Client: The target is the THUMP domain of ribosomal RNA large subunit methyltransferase K/L: TQYRALLWSRLSSRILLPIVKTKIYSDLDLYSAVVRQNWLAYFDERVRFLVDFNGTNREIRHTQFGAMRVKDGIVDYFERNGKARPNVDKDYPDIRIHAYLNRDDLVLSLDL

The starting antibody Fv, numbered sequentially along each chain, is: VH: EVTLKESGPALVKPTQTLTLTCTFSGFSPGIPINDFGWIRQPPGKALEWLANIYDNDYKSYNPSLKNRLTISKDTSKNQVVLTMTNMDPVDTATYYCARLFARTFDVWGQGTMVTVSS VL: DIQMTQSPSSLSASVGDRVTITCLASEDIDDYLAWYQQKPGKAPKLLIYAADFLFSGVPSRFSGSGSGTDYTLTISSLQPEDFATYYCQQNYNYPYTFGGGTKVEIK

Predicted structure:
Amino acid sequence: TQYRALLWSRLSSRILLPIVKTKIYSDLDLYSAVVRQNWLAYFDERVRFLVDFNGTNREIRHTQFGAMRVKDGIVDYFERNGKARPNVDKDYPDIRIHAYLNRDDLVLSLDL
Amino acid sequence: EVTLKESGPALVKPTQTLTLTCTFSGFSPGIPINDFGWIRQPPGKALEWLANIYDNDYKSYNPSLKNRLTISKDTSKNQVVLTMTNMDPVDTATYYCARLFARTFDVWGQGTMVTVSS
Amino acid sequence: DIQMTQSPSSLSASVGDRVTITCLASEDIDDYLAWYQQKPGKAPKLLIYAADFLFSGVPSRFSGSGSGTDYTLTISSLQPEDFATYYCQQNYNYPYTFGGGTKVEIK
Repeated sequence: TQYRALLWSRLSSRILLPIVKTKIYSDLDLYSAVVRQNWLAYFDERVRFLVDFNGTNREIRHTQFGAMRVKDGIVDYFERNGKARPNVDKDYPDIRIHAYLNRDDLVLSLDL
Repeated sequence: EVTLKESGPALVKPTQTLTLTCTFSGFSPGIPINDFGWIRQPPGKALEWLANIYDNDYKSYNPSLKNRLTISKDTSKNQVVLTMTNMDPVDTATYYCARLFARTFDVWGQGTMVTVSS
Repeated sequence: DIQMTQSPSSLSASVGDRVTITCLASEDIDDYLAWYQQKPGKAPKLLIYAADFLFSGVPSRFSGSGSGTDYTLTISSLQPEDFATYYCQQNYNYPYTFGGGTKVEIK
């Protein structure tokens, strides 16, 4: 699993489709930035996804918390559009969501 | 700083339609109030989720009450409205509106008690 | 629908006691669980979301734990203001459902 994840990471770093560049100053800002994106333009609820969250700031102090908030925003987007929630798959995701937080600057990308 | 306040009748007769209004305030720039829900609580009993309305006007309803509920939002008046038809004494409860954030209700109104009796 | 079973339905405790309340979901809810506190005549207040994340402004004596179907709210040292009824809520799948509540009373 670690070997597959490491190999996949190297391949996926070549294909990043930026979705969001914004400033976040709070937990609410992070969630709001994610839930407002039109995720159905990129994938539907049958897709398995994984969130990689890198970086921290004063409000988002742990990458695991950041990853959870991005996941929550995506799932809530699908719910508010009348769809079933897409599943997370840590081993074999169809789509990887890459989030990078540097101070207040968030970059959210699809890594295909 | 976000506040919610329910208003509506305290007494409703069986078969009548209940209309409840939730007025919200306390906006901060860059922190929108987007999503809301209604929850009720019969005296001495558990909370029951009724309906959600989202920033894109999508609505979700408790399936057990779906044919009786309508939720709407008028952002120009800062209001969320719940309508419940064909009221029955078993619908006697305190009705709450609440802000929905990340699948949880983080700000609640004080609630309004509605009694359904002849 | 996912059913939430809370236990106990009530308990008596003294200030300073460690209090534990459990919530069982009828199926795996993948940590999509919130805890609320409700005092008599008042609206519920959010304490814990996502099973173990403390909501802003909530005292650190409150904590959440668990996974899968079994979840726990713990108050490490009960204070006078903590005498209230506590509810769990699953927000994994539609419709959202609440537990029956646990009333914490002064001994």

Consultant: Every verdict on binding here rests on predicted structures, so contacts and outcomes alike are computed, not measured.

Client: What does heavy-chain D55E + light-chain F55Q do? D55, in CDR-H2, forms a salt bridge with target R80, while F55, in CDR-L2, has no steady contact.

Consultant: Predicted affinity is higher, and this candidate becomes the baseline. Heavy-chain E55 pairs with target R36 instead, and light-chain Q55 still has no partner. The longer acid may suit that basic spot, though either edit could be responsible.

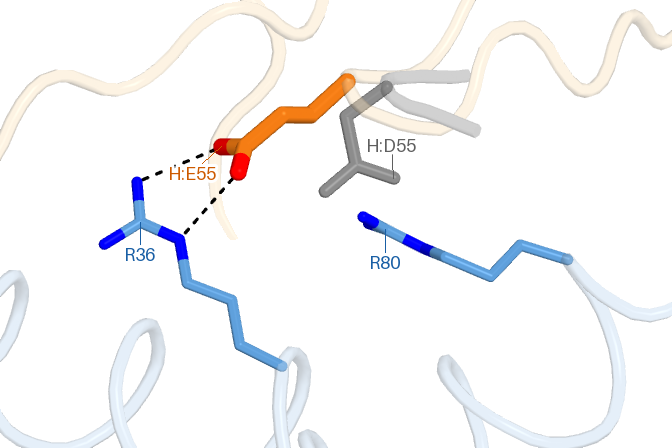
Heavy-chain D55E beside target R36 and R80, with the old side chain gray, the new one orange and target residues blue. Each close-up shows one of several predicted models, with close polar atoms joined by dashes; the text follows the consensus of the predictions, so the two can differ.

Client: And heavy-chain I31S + light-chain F53Y? I31, in CDR-H1, grazes target R36, and F53, in CDR-L2, lies against target F65 and M68.

Consultant: The pair is predicted to improve binding and joins the baseline. Heavy-chain S31 makes no lasting contact, and light-chain Y53 keeps the same packing. Light-chain N93 gains a hydrogen bond to target R85, while light-chain A50 leaves target M68. Shedding a little-used hydrophobic side chain while keeping the ring may be favorable, but the edits are not separated.

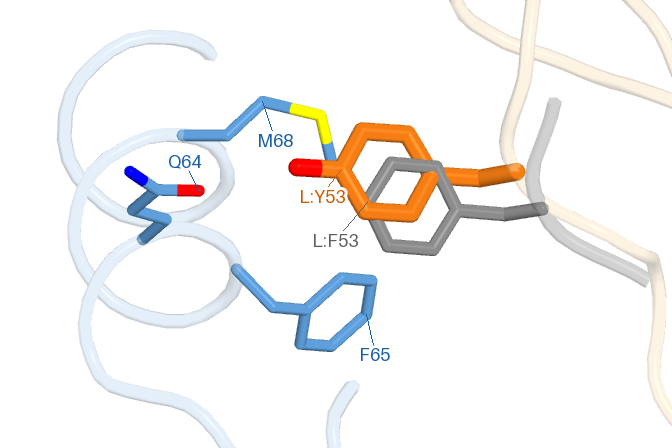
Light-chain F53Y with target Q64, F65 and M68.

Client: What about heavy-chain D35A + light-chain Y94V? D35, in CDR-H1, forms a salt bridge with target R80. Y94, in CDR-L3, rests against target E79 and hydrogen-bonds to it.

Consultant: This candidate comes out behind in the prediction, so the baseline stands. The salt bridge disappears, and light-chain V94 only brushes target E79. Other contacts shift, including lost hydrogen bonds to target K71 and R85. Small nonpolar side chains probably leave these charged target residues poorly partnered.

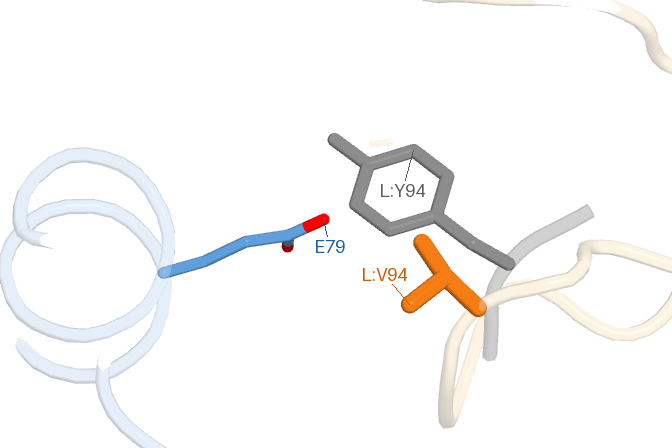
Light-chain Y94V beside target E79.

Client: How does heavy-chain T104D + D106I fare? Both sit in CDR-H3, and neither original residue touches the target consistently.

Consultant: These edits are expected to help, and both are carried forward. The new residues make no steady contact either, but the backbone of heavy-chain A102 gains a hydrogen bond to target R80. The effect may be indirect, with the relocated negative charge or the new isoleucine adjusting the loop's shape.

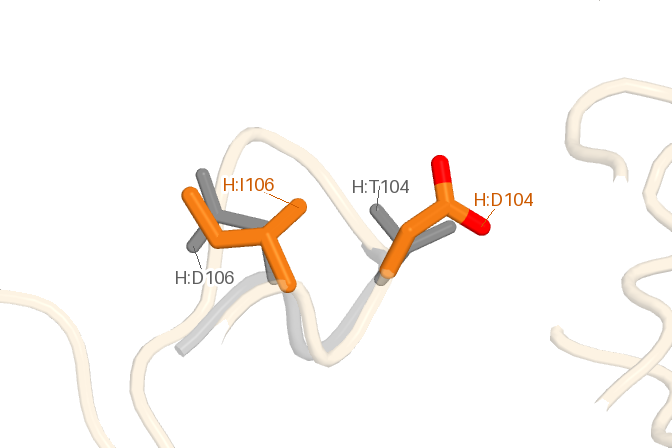
Heavy-chain T104D + D106I, with no target residue near enough to draw.

Client: What happens with heavy-chain D35T + Y54S? D35 has its salt bridge to target R80, and Y54, in CDR-H2, leans on the same arginine.

Consultant: Predicted affinity is far lower, and neither edit is kept. Heavy-chain S54 still touches target R80, but heavy-chain T35 hardly does. Heavy-chain A102 loses its bond to that arginine, and heavy-chain R103 its bridge to target E79. New salt bridges to target R69 and K71 apparently cannot make up for removing both an acid and a ring.

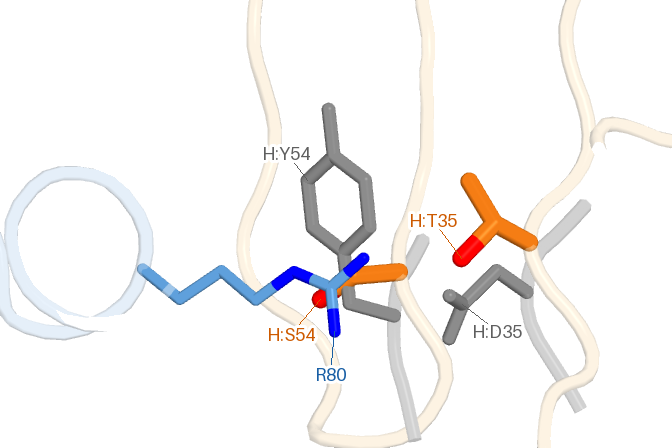
Heavy-chain D35T + Y54S around target R80.

Client: And heavy-chain Y58G + light-chain Y53F? Y58, in CDR-H2, covers target R80 and G82, while Y53 meets target F65 and M68.

Consultant: The prediction puts this candidate far behind the baseline, which stays. Light-chain F53 keeps both contacts, whereas heavy-chain G58 scarcely reaches target R80. Losing the heavy-chain ring is the likelier cause, and glycine may also loosen the loop, though the missing light-chain hydroxyl could contribute.

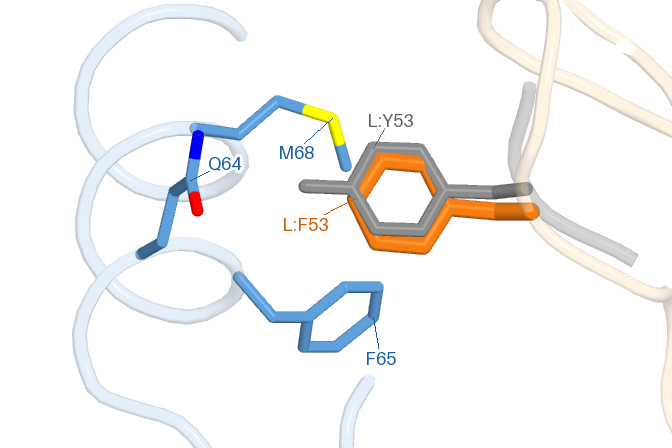
Light-chain Y53F with target Q64, F65 and M68.

Client: What about heavy-chain Y54N + light-chain Y32L? Y54 lies against target R80, and Y32, in CDR-L1, hydrogen-bonds to target K71.

Consultant: They are predicted to impair binding severely and are dropped. No reliable bound arrangement emerges, so the new contacts are unknown. Leucine cannot supply tyrosine's hydrogen bond and asparagine offers less packing surface, but either explanation is only inference.

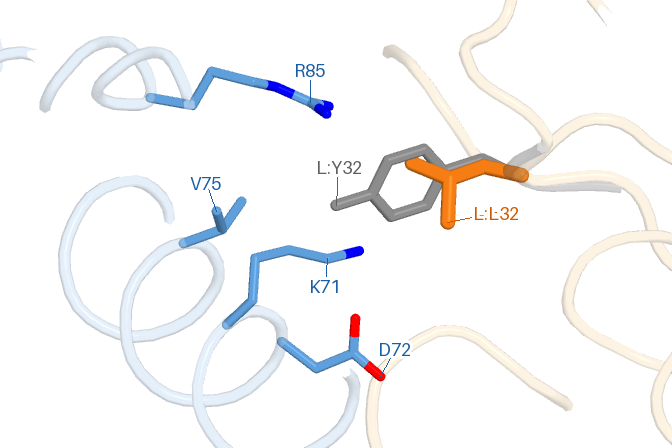
Light-chain Y32L laid onto the earlier design's pose, near target K71, D72, V75 and R85.

Client: How about heavy-chain R103G + light-chain Y92D? R103, in CDR-H3, forms salt bridges with target D76 and E79, close to the like charge of target R85. Y92, in CDR-L3, meets that R85 through packing and a backbone hydrogen bond.

Consultant: This is expected to hurt greatly, so the baseline is unchanged. Heavy-chain G103 loses the bridges, and heavy-chain A102 loses its bond to target R80. Light-chain D92 retains only the backbone bond, while light-chain Y94 picks up target E79. Pairing with the target's acids probably matters more than relieving repulsion between arginines.

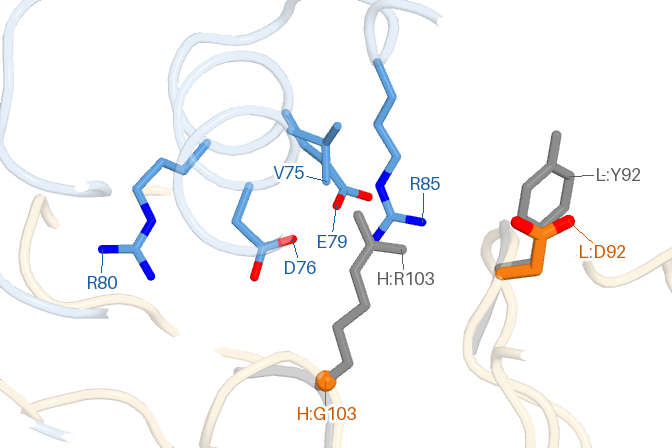
Heavy-chain R103G + light-chain Y92D among target V75, D76, E79, R80 and R85.

Client: What does heavy-chain A102L + light-chain Y32F do? A102, in CDR-H3, touches target Y31 and bonds through its backbone to target R80. Light-chain Y32 hydrogen-bonds to target K71.

Consultant: Predicted affinity is much lower, and the candidate is set aside. Its modelled placement is too uncertain to read contacts from. Leucine may crowd a space that suits alanine, and phenylalanine lacks the hydroxyl for bonding to lysine.

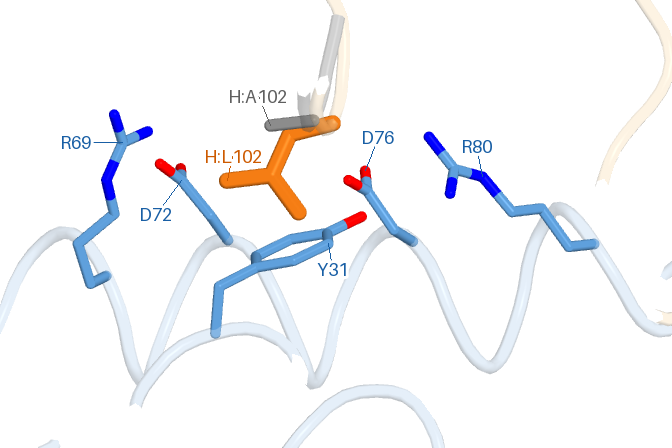
Heavy-chain A102L laid onto the earlier design's pose, near target Y31, R69, D72, D76 and R80.

Client: And heavy-chain P32Y + light-chain Y92D? P32, in CDR-H1, sits against target L28 and S32, with a backbone hydrogen bond to target R36. Y92 has its packing and backbone bond with target R85.

Consultant: Predicted affinity is about the same, and the baseline stays. Heavy-chain Y32 keeps target L28 and R36 but loses target S32. Light-chain D92 trades packing for a salt bridge with target R85, and light-chain Y32 gains a hydrogen bond to target D72. Since light-chain Y92D is tolerated here, heavy-chain R103G probably drove the loss when those two were paired.

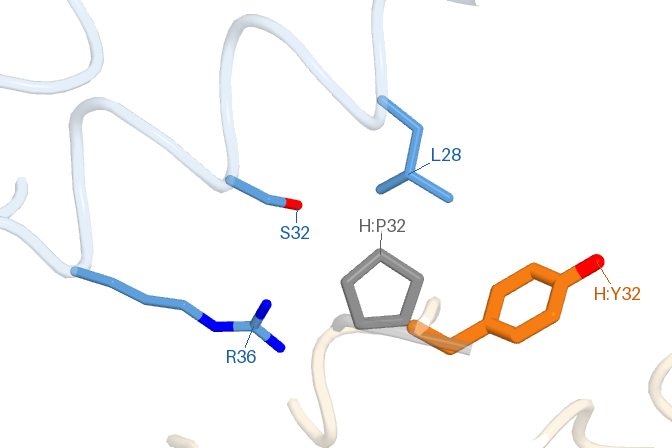
Heavy-chain P32Y with target L28, S32 and R36.

Client: What about heavy-chain A102Q + light-chain Y32D? Again, the alanine contacts target Y31 and R80, and the tyrosine bonds to target K71.

Consultant: It comes out far behind in the prediction and is not kept. Heavy-chain Q102 retains the old contacts and adds hydrogen bonds to target R69 and D72. Light-chain D32 gives up target K71 and bridges to target R85, but sits near negatively charged target D72. That repulsion, the lost tyrosine or the cost of burying glutamine may outweigh the added bonds.

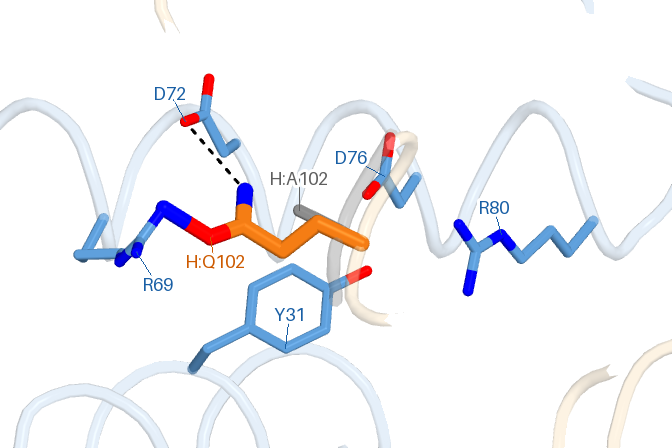
Heavy-chain A102Q among target Y31, R69, D72, D76 and R80.

Client: How does heavy-chain E55R + light-chain Y53N fare? E55 pairs with target R36, and Y53 rests on target F65 and M68.

Consultant: Together they are predicted to impair binding sharply, so the baseline holds. There is no trustworthy model of this complex. Plausibly, arginine repels target R36 while asparagine covers the hydrophobic patch poorly.

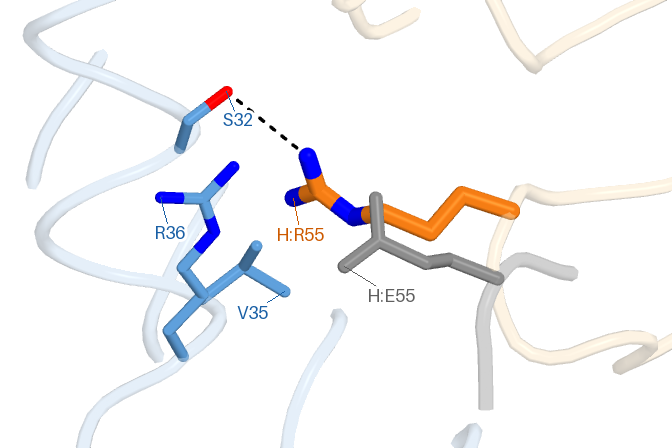
Heavy-chain E55R near target S32, V35 and R36.

Client: And heavy-chain E55D + Y58G? E55 has its salt bridge to target R36, and Y58 lies over target R80 and G82.

Consultant: Predicted affinity is lower, and both edits are discarded. Heavy-chain D55 still reaches target R36, so that bridge does not require glutamate. Heavy-chain G58 has no steady contact, and heavy-chain N56 loses its hydrogen bond to the backbone of target R80. Both candidates containing heavy-chain Y58G fall behind, which suggests the ring matters without isolating it.

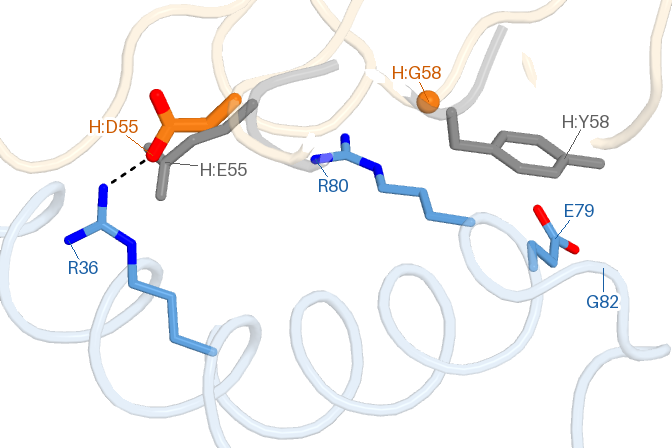
Heavy-chain E55D + Y58G with target R36, E79, R80 and G82.

Client: What happens with heavy-chain Y54Q + F101A? Y54 contacts target R80, and F101, in CDR-H3, nestles among target D27, L28, Y31 and R69.

Consultant: The pair is expected to hurt badly, leaving the baseline in place. Heavy-chain Q54 still touches target R80 and adds a hydrogen bond, but heavy-chain A101 keeps only target L28. Heavy-chain N56 and A102 also lose their hydrogen bonds to target R80. Vacating the phenylalanine's niche is a likely cost, although every candidate replacing heavy-chain Y54 also fares poorly.

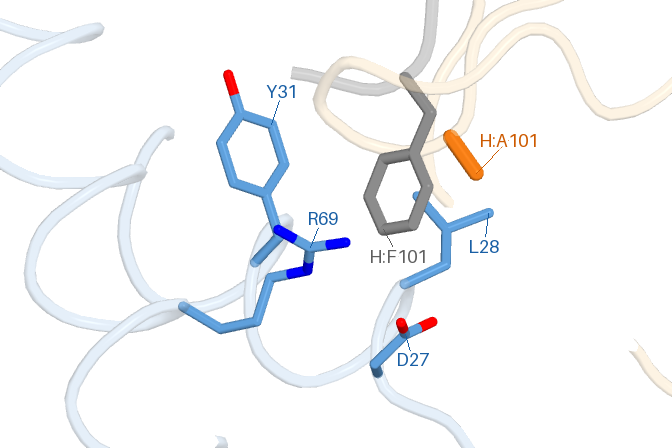
Heavy-chain F101A with target D27, L28, Y31 and R69.

Client: What about heavy-chain P32L + light-chain Y49F? P32 touches target L28 and S32 and bonds to target R36. Y49, in the framework, meets target F65.

Consultant: The candidate comes out roughly level in the prediction, so the baseline is retained. Heavy-chain L32 keeps only the backbone bond, while light-chain F49 contacts target F65 and R69. The proline's packing and the tyrosine's hydroxyl may both be dispensable, or a loss and a gain may cancel.

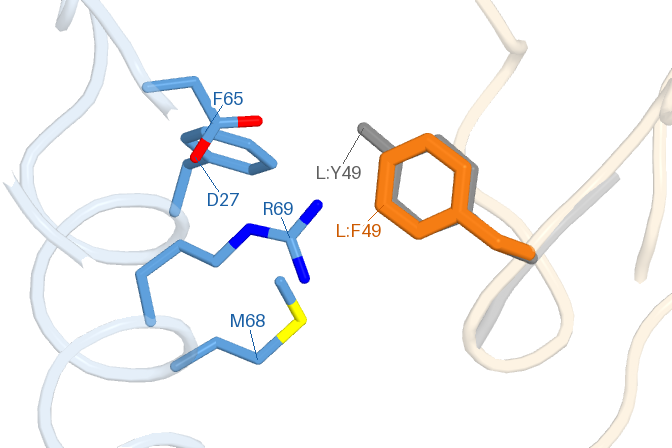
Light-chain Y49F with target D27, F65, M68 and R69.

Client: Which design is best overall?

Consultant: The one carrying heavy-chain I31S + D55E + T104D + D106I and light-chain F53Y + F55Q. Its predicted affinity is far higher than the starting design's, and its interface is modelled with confidence. The sequence is: VH: EVTLKESGPALVKPTQTLTLTCTFSGFSPGSPINDFGWIRQPPGKALEWLANIYENDYKSYNPSLKNRLTISKDTSKNQVVLTMTNMDPVDTATYYCARLFARDFIVWGQGTMVTVSS VL: DIQMTQSPSSLSASVGDRVTITCLASEDIDDYLAWYQQKPGKAPKLLIYAADYLQSGVPSRFSGSGSGTDYTLTISSLQPEDFATYYCQQNYNYPYTFGGGTKVEIK

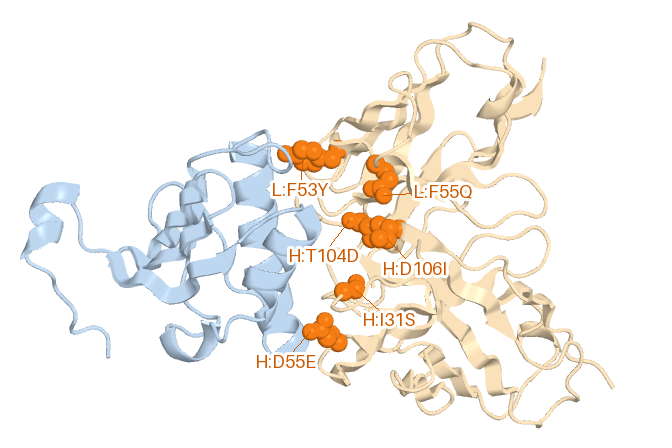
The whole final complex, with the target pale blue, the binder pale orange and side chains that differ from the start as orange spheres.

Client: What does this target want from a binder?

Consultant: The predictions favor surrounding target R80, with an acid at heavy-chain 35, tyrosines at heavy-chain 54 and 58, and hydrogen bonds from heavy-chain N56 and the backbone of heavy-chain A102. They also favor matched charges: arginine at heavy-chain 103 for target D76 and E79, and an acid at heavy-chain 55 for target R36.

Aromatic rings appear to carry much of the rest. The preferred arrangement has phenylalanine at heavy-chain 101 against target L28, Y31 and R69, tyrosine at light-chain 53 over target F65 and M68, and tyrosine at light-chain 32 bonding to target K71. Heavy-chain D104 and I106 are favored together despite lacking steady contacts, while heavy-chain 32 and light-chain 49 and 92 seem more tolerant.

Because the edits come in pairs, each position's role remains an inference. Still, the predictions argue against trimming the rings around target R80 or at heavy-chain 101, removing the main salt bridges, introducing like charges beside target R36 or D72, and enlarging heavy-chain A102, even when the larger side chain adds hydrogen bonds.